A mostly helical protein surface offers a binder few free backbone groups to pair with, so much of the recognition has to come from side chains. At this site on a PqqD family protein from Eisenbacteria bacterium, those side chains were a mixture of acids, bases and small hydrophobic groups. The chemical problem was to cover the greasy parts without leaving nearby charges stranded. The binder was a 117-residue nanobody, and all of its structures and binding outcomes came from computation rather than measurement.

Target sequence, possibly a single domain: MLSYDWRHPERVVPWKPRHRFRVTEAGRSAFDDYSRVLKLAQDASNPREALDGAKTAWAEPFKLRTSDGIVLEDLVSGRTCLADIAETLAACDLTLREARGAIDRLLAASLIESVDPLPGS

Starting nanobody: EVQLVESGGGLVQPGGSLRLSCAASGGTSSNSAMGWFRQAPGKEREFVAAIGSLTGMKAYADSVKGRFTISADNSKNTAYLQMNSLKPEDTAVYYCAKVDSNTNIDWGQGTLVTVSS

Co-folded model of the target and the binder:
């Protein structure tokens, strides 16, 4: 049971499934570097470790989790909202709560931006 | 056509340092990644390090993290690998690699690094 806390208004309202986001120029650049570094890492003799290391190196400067790349990739592909990525979430064993956290982190890193008016505006 | 010219390999004692360079011609200097792989005799080629051109994102294999540093000069379309605290197990042929967009990986011809007493 959560009540509104006027001192921290930003932490109560989850993103609605149809709220739209888009990838910023910074987000495109971050994803493009990520994709190319992963392509290089895939040619390794132990690709799992090389890929895990690359995903960590990508995520750390932005204060992301490595799974946040899954959400960003779907947004780069042209999807705009959590409802559009539901099949990807299920296939990758991500909950809606985890995907909302990814959206918050991607917004905080300025890799994506809201297209629709923010909640309460 | 992308061509990669590697330099800086050689013989060095354990604990020593070397700096490898890879100058690329052709392809794009922006929106690309460059990296280093190595292959020791009788072993498969393994990933060492990579750098992305747009953000400067860097990735390292665990075996070299903290000892090797990758960097790039995008104006020269060149990547560098500074190798410090070298160990005998770092002995290998080091290959430069480059990826533009979603094209195949382009490879250099390799430069030998030998770490031996």
């Amino acid at each position: 049971m959560l009540s509104y806390d006027w001192r921290h208004p930003e932490r109560v309202v989850p993103w609605k499934p149809r709220h739209r986001f888009r990838v910023t120029e910074a987000g495109r650049s971050a994803f493009d570097d990520y994709s190319r570094v992963l392509k290089l890492a895939q040619d390794a003799s132990n690709p799992r470790e090389a890929l895990d290391g690359a995903k960590t190196a990508w995520a750390e400067p932005f204060k992301l989790r490595t799974s946040d790349g899954i959400v960003l990739e779907d947004l780069v592909s042209g999807r705009t909202c959590l409802a559009d990525i539901a099949e990807t979430l299920a296939a990758c064993d991500l909950t809606l709560r985890e995907a909302r956290g990814a959206i918050d982190r991607l917004l905080a890193a300025s890799l994506i931006e809201s297209v629709d008016p923010l909640p309460g505006s | 056509e992308v061509q990669l010219v590697e330099s800086g390999g050689g013989l060095v004692q354990p604990g020593g340092s070397l700096r490898l360079s890879c100058a690329a011609s052709g392809g794009t200097s922006s929106n690309s990644a460059m990296g280093w792989f190595r292959q020791a005799p009788g072993k498969e080629r393994e990933f060492v390090a990579a750098i992305g051109s747009l953000t400067g994102m860097k990735a390292y294999a665990d075996s070299v993290k903290g000892r090797f540093t990758i960097s790039a000069d995008n104006s020269k379309n060149t990547a560098y690998l500074q190798m410090n605290s070298l160990k005998p197990e770092d002995t290998a042929v080091y290959y430069c690699a480059k990826v533009d967009s979603n094209t195949n990986i382009d490879w250099g011809q390799g430069t030998l690094v030998t770490v031996s007493s």

Residues are numbered sequentially along each chain, without an antibody numbering scheme. In the starting model, the nanobody's CDR2 loop gathered around target D33 and V37, while CDR1 met target R36. CDR3 lay against target R36, K39, L40 and D43, and the framework added a salt bridge from its R45 to target D43. Each candidate was built on the best design so far and compared with it.

## Candidate 1: A59T

A59T, in CDR2, was predicted to improve binding. The alanine had simply rested against target A54. Threonine kept that contact and added hydrogen bonds to the backbone of target G53 and A54. These small residues leave their helix backbone accessible, which probably suited a short side chain carrying both a methyl and a hydroxyl. The edit was carried forward.

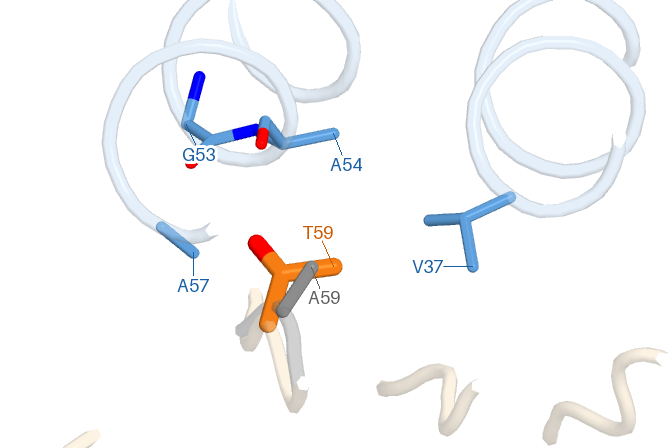
A59T beside target V37, G53, A54 and A57, with the old side chain in gray, the new one in orange and target residues in blue. Only one of the repeated predictions is pictured each time, with dashes for its possible hydrogen bonds; a bond that most other predictions lack is treated as absent in the text.

## Candidate 2: T59A/V99A

The pair T59A/V99A ranked far lower. Returning to alanine at binder position 59 removed the new hydrogen bonds. In CDR3, V99 had spanned target R36, K39 and L40, whereas alanine reached only L40. Arginine and lysine have hydrocarbon stems that a valine can lean on, so losing that packing plausibly added to the cost, although the two edits were not separated here.

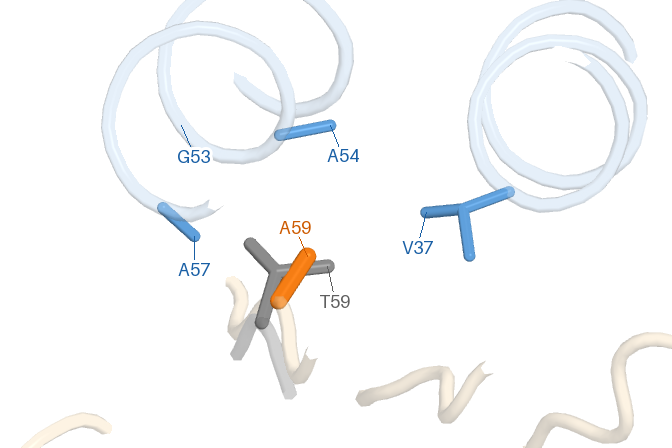
The T59A edit with target V37, G53, A54 and A57.

## Candidate 3: V99M/D100Y

V99M/D100Y brought a large predicted loss, and the model could no longer place the nanobody with confidence. Binder V99 had fitted against target R36, K39 and L40, while D100 only grazed R36. Enlarging both CDR3 residues may have crowded the helix or reshaped the loop, but neither edit could be singled out.

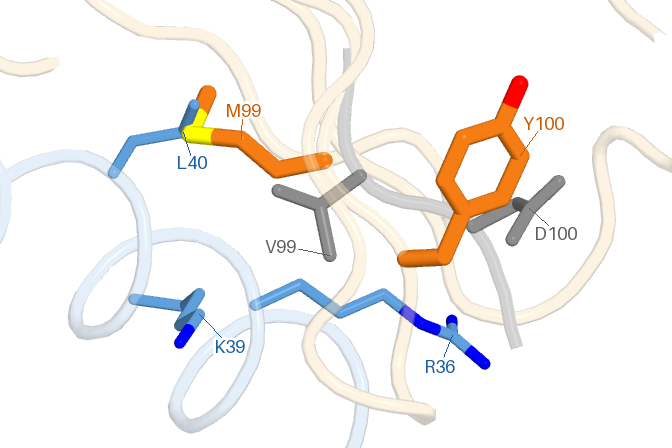
V99M/D100Y laid onto the earlier design's pose, near target R36, K39 and L40.

## Candidate 4: T59Q

With T59Q, the nanobody was much less likely to bind, by the model. No reliable pose emerged to replace the one in which threonine hydrogen-bonded to target G53 and A54. Glutamine is also polar, but it is longer and more flexible. Since both alanine and threonine had been accommodated, this CDR2 position probably had room only for something short.

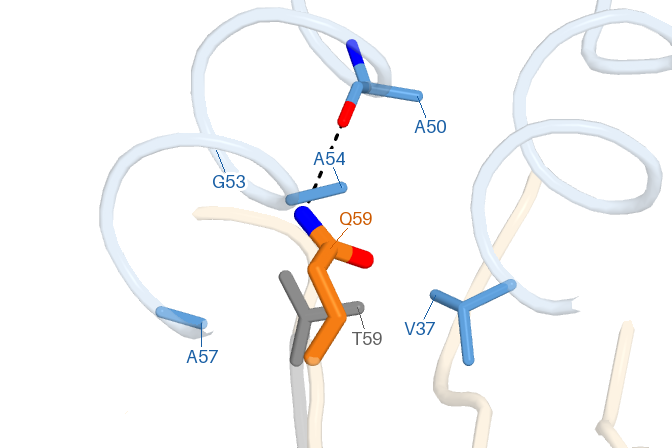
T59Q near target V37, A50, G53, A54 and A57.

## Candidate 5: G52S/S53D

G52S/S53D ranked far below the best design so far and left the binding geometry uncertain. In CDR2, G52 had sat at the edge of contact with target D33 and V37, and S53 had made a backbone hydrogen bond to D33. Serine added bulk where there had been no side chain, while aspartate brought a negative charge toward an acidic residue. Either could have disturbed the loop.

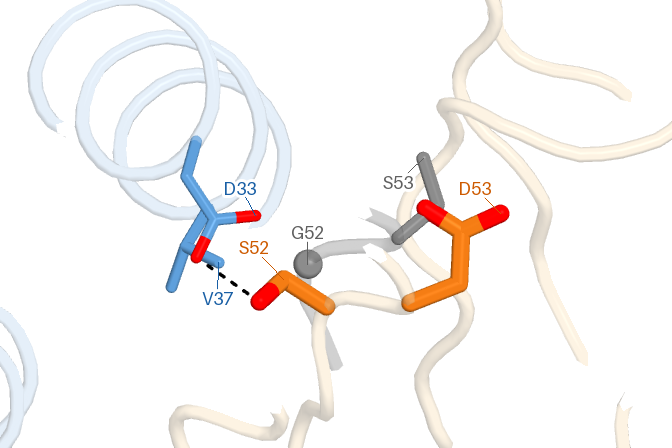
G52S/S53D with target D33 and V37.

## Candidate 6: M57W

M57W was predicted to impair binding. This CDR2 methionine had packed against target D33, V37 and W58. Tryptophan retained those partners and extended to target Y34, A54 and A57, while binder T55 lost touch with target A30. The broader contact did not pay off, perhaps because a flexible methionine could follow the surface where a rigid ring forced its neighbors to adjust.

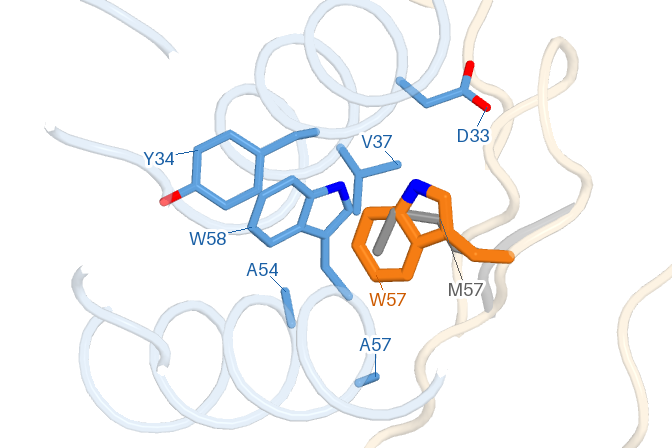
M57W among target D33, Y34, V37, A54, A57 and W58.

## Candidate 7: S32D/A97Y

Combining S32D in CDR1 with A97Y in CDR3 produced a steep predicted loss, with no trustworthy pose. Binder S32 had only brushed target D33 and R36, and binder A97 had been just as marginal against target L40. The aspartate may have been repelled by D33, or the tyrosine may have lacked room. A residue that makes little contact does not necessarily have empty space beside it.

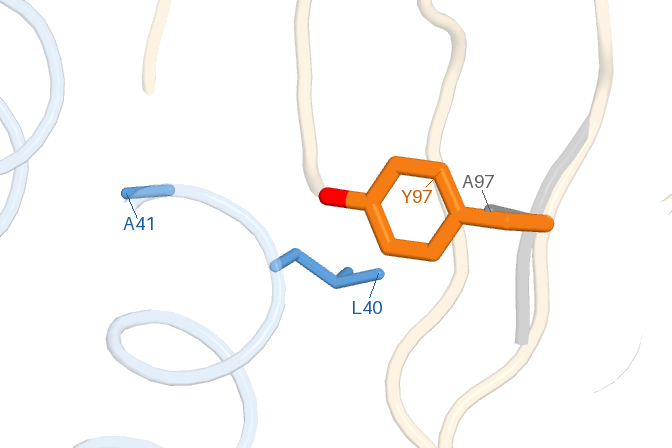
A97Y laid onto the earlier design's pose, next to target L40 and A41.

## Candidate 8: D100T

On its own, D100T ranked much lower. Both side chains at this CDR3 position made only glancing contact with target R36. Elsewhere, binder F37 lost its packing on target D43 and binder M57 picked up target Y34, shifts that hardly explain so large a drop. The aspartate may have supplied a longer-range attraction to R36 or helped hold the loop in shape.

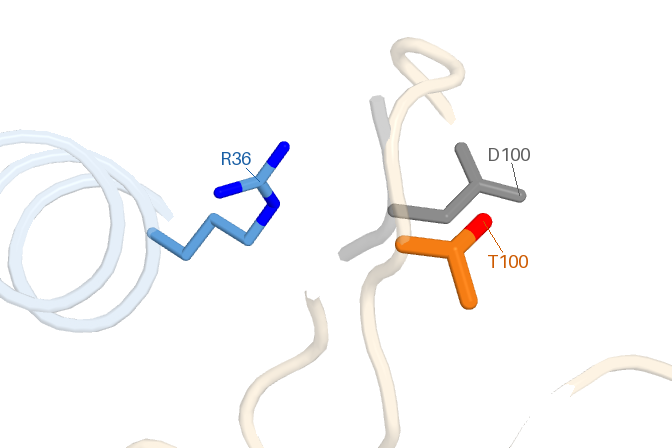
D100T beside target R36.

## Candidate 9: G52H

G52H made binding far less likely, by the model, which found no convincing placement for the nanobody. The CDR2 glycine had lain just within reach of target D33 and V37. Both candidates that gave it a side chain fared badly, and this one isolated the position. The loop probably needed either glycine's small size or its unusual backbone freedom.

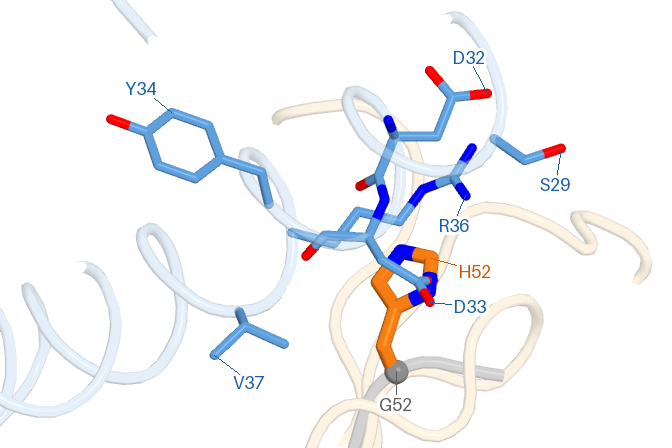
G52H laid onto the earlier design's pose, near target S29, D32, D33, Y34, R36 and V37.

## Candidate 10: T55L

The CDR2 edit T55L gave a large predicted loss. Threonine had packed on target A30 and D33 and hydrogen-bonded to D33 through both backbone and side chain. Leucine kept the backbone bond and packed on target S29, A30 and F62, but gave up the other contacts with D33.

Changes also appeared far away. The salt bridge from binder R45 to target D43 disappeared, binder F37 left target L40 and D43, and binder E46 came close to the like-charged target E49. Leucine's shape may have shifted the whole nanobody, costing more than its local contacts returned.

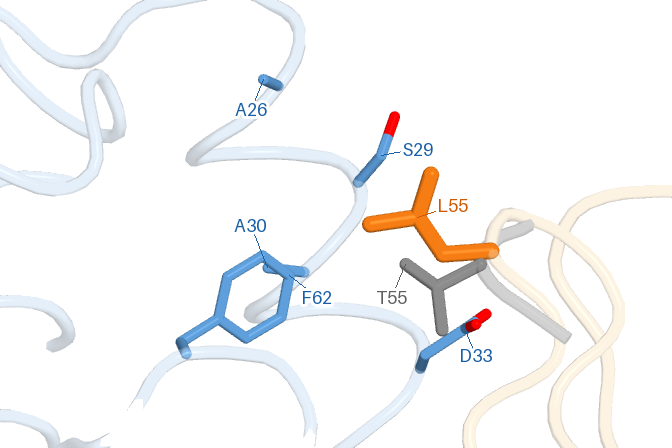
T55L with target A26, S29, A30, D33 and F62.

## Candidate 11: L54E

L54E ranked higher and became the best design so far. At this CDR2 position, glutamate kept leucine's packing on target S29 and D33 and its backbone bond to D33, but lost contact with target D32. Binder G56 gained a backbone bond to D33 and binder M57 reached target A54, while binder F37 and T55 each lost some packing.

An acid beside two target aspartates was not an obvious gain, and the contacts did not fully explain it. One possibility is that a polar side chain suited this charged rim better and let the loop settle around D33.

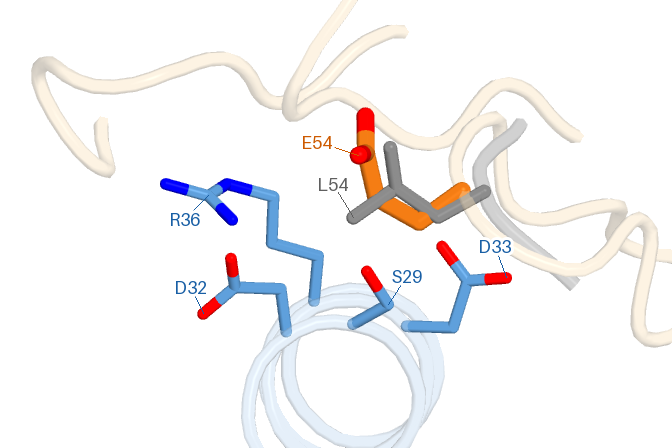
L54E near target S29, D32, D33 and R36.

## Candidate 12: M34I

M34I left the ranking essentially unchanged and was not kept. Methionine and isoleucine at this CDR1 position both lay at the fringe of target L40. Binder F37 regained L40 as binder A33 lost target V37. Exchanging hydrophobic residues so far from the main contacts appeared to matter little.

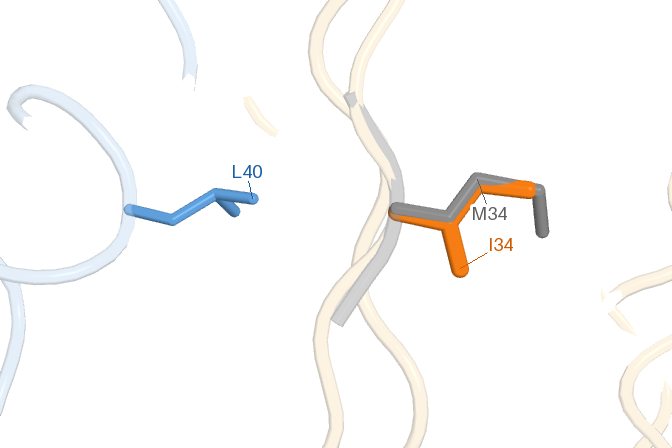
M34I next to target L40.

## Candidate 13: T103F

T103F yielded neither a clear predicted gain nor a loss. The CDR3 threonine had scarcely reached target K39, whereas phenylalanine lay across target S35, R36 and K39. Binder S101 also gained a backbone bond to R36, although binder I105 lost target L40. There seemed to be room for a ring, but the added packing brought no net benefit, and the edit was dropped.

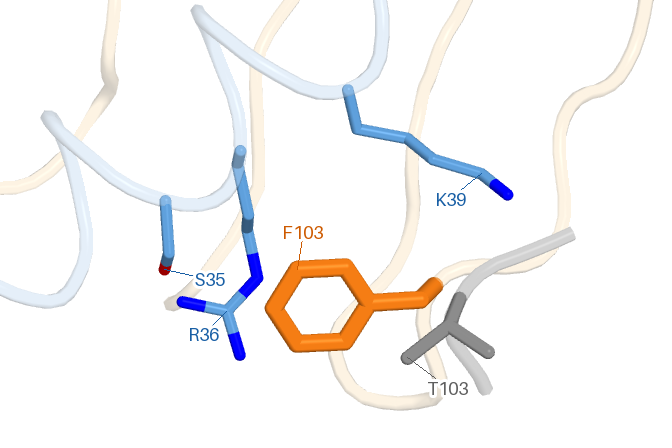
T103F with target S35, R36 and K39.

## Candidate 14: N31R

After N31R, the design ranked about level with the best design so far, which stayed in place. Arginine preserved this CDR1 position's backbone bond to target R36 and formed a salt bridge with target D32. It also approached the positive charges of target R28 and R36, so attraction and repulsion may have cancelled.

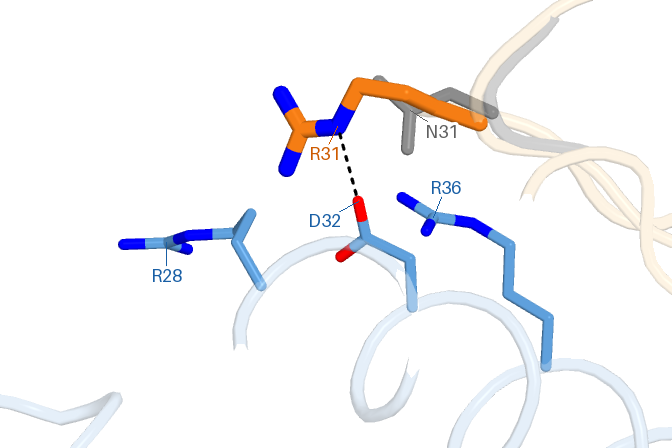
N31R among target R28, D32 and R36.

## Candidate 15: I105T

I105T made little difference to predicted binding and was not carried forward. In CDR3, isoleucine had packed on target K39, L40 and D43. Threonine hydrogen-bonded to K39 and D43 and still packed on D43, but the L40 contact was gone, as was binder R45's salt bridge. The new polar contacts apparently just made up for what was lost.

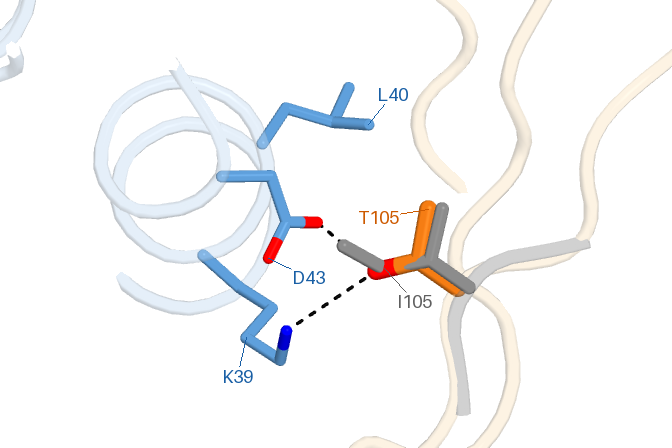
I105T beside target K39, L40 and D43.

## Candidate 16: A50K

A50K was predicted to impair binding severely, and no dependable pose remained. The binder's alanine, in CDR2, had packed directly on target V37. A long, charged lysine would probably have struggled both to fit against this hydrophobic patch and to keep its tip in water.

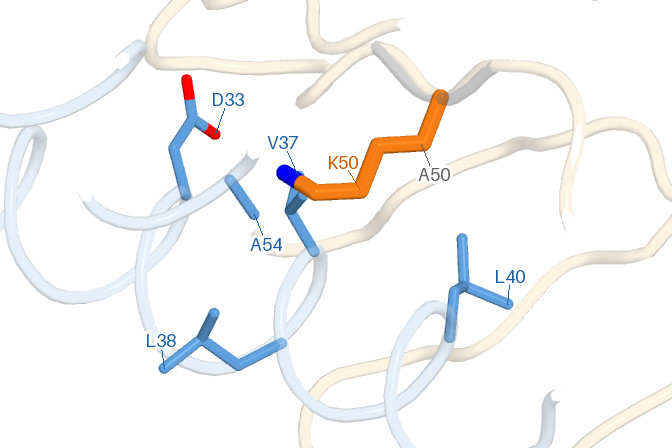
A50K laid onto the earlier design's pose, near target D33, V37, L38, L40 and A54.

## Candidate 17: T55I/T103Y

T55I/T103Y delivered a predicted gain, and both edits were kept. In CDR2, isoleucine gave up threonine's side-chain bond to target D33 but retained the backbone bond, and its packing spread from target S29 to A30, D33 and F62. In CDR3, tyrosine covered target S35, R36 and K39 as phenylalanine had, and added a hydrogen bond to S35. Binder M57 gained a backbone bond to D33, while binder T59 lost its hydrogen bonds to target G53 and A54.

Neither edit was tested alone, so the credit could not be divided. Still, isoleucine's tolerance suggested that the lost hydroxyl had not been leucine's whole problem. Like threonine, isoleucine branches close to the backbone, which may have suited the loop, though the accompanying edits differed too.

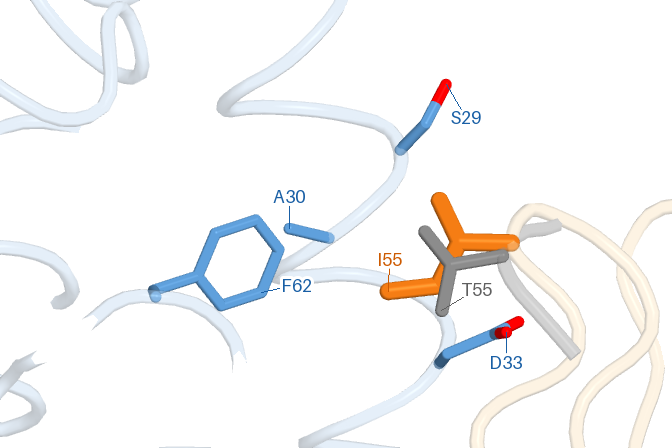
T55I with target S29, A30, D33 and F62.

## The resulting design

The overall best design carried L54E/T55I/A59T/T103Y. It ranked far higher than the starting nanobody, and its interface was predicted with confidence.

Final sequence: EVQLVESGGGLVQPGGSLRLSCAASGGTSSNSAMGWFRQAPGKEREFVAAIGSEIGMKTYADSVKGRFTISADNSKNTAYLQMNSLKPEDTAVYYCAKVDSNYNIDWGQGTLVTVSS

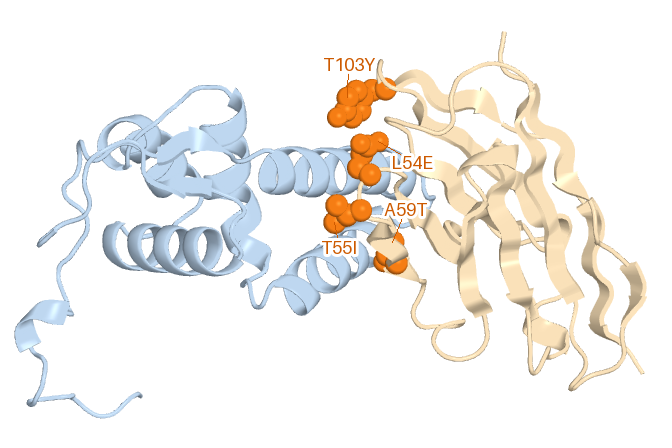
The whole final complex, with the target in pale blue, the binder in pale orange and side chains that differ from the start as orange spheres.

## What this target wants

The predictions favor a binder that surrounds target D33 with backbone hydrogen bonds, here from CDR2 residues 53 through 57. In that loop they favor glycine at 52, glutamate over leucine at 54, threonine or isoleucine at 55, and flexible methionine at 57. Small side chains suit the binder positions facing target V37 and A54, with alanine at 50 and threonine at 59, although the threonine's hydrogen bonds did not persist in the final model.

Along target S35, R36, K39 and L40, the favored CDR3 has a compact valine at 99 and aspartate at 100, with room for tyrosine at 103. Position 105 accepts either isoleucine or threonine. Framework F37, F47 and R45 complete the modelled interface around target L40, A41 and D43, but were never varied.

The predictions argue against long or bulky residues at binder positions 50, 52 and 59, leucine at 55, tryptophan at 57 and replacing D100. They also caution against counting on extra contacts or a new salt bridge, since neither reliably improved predicted binding.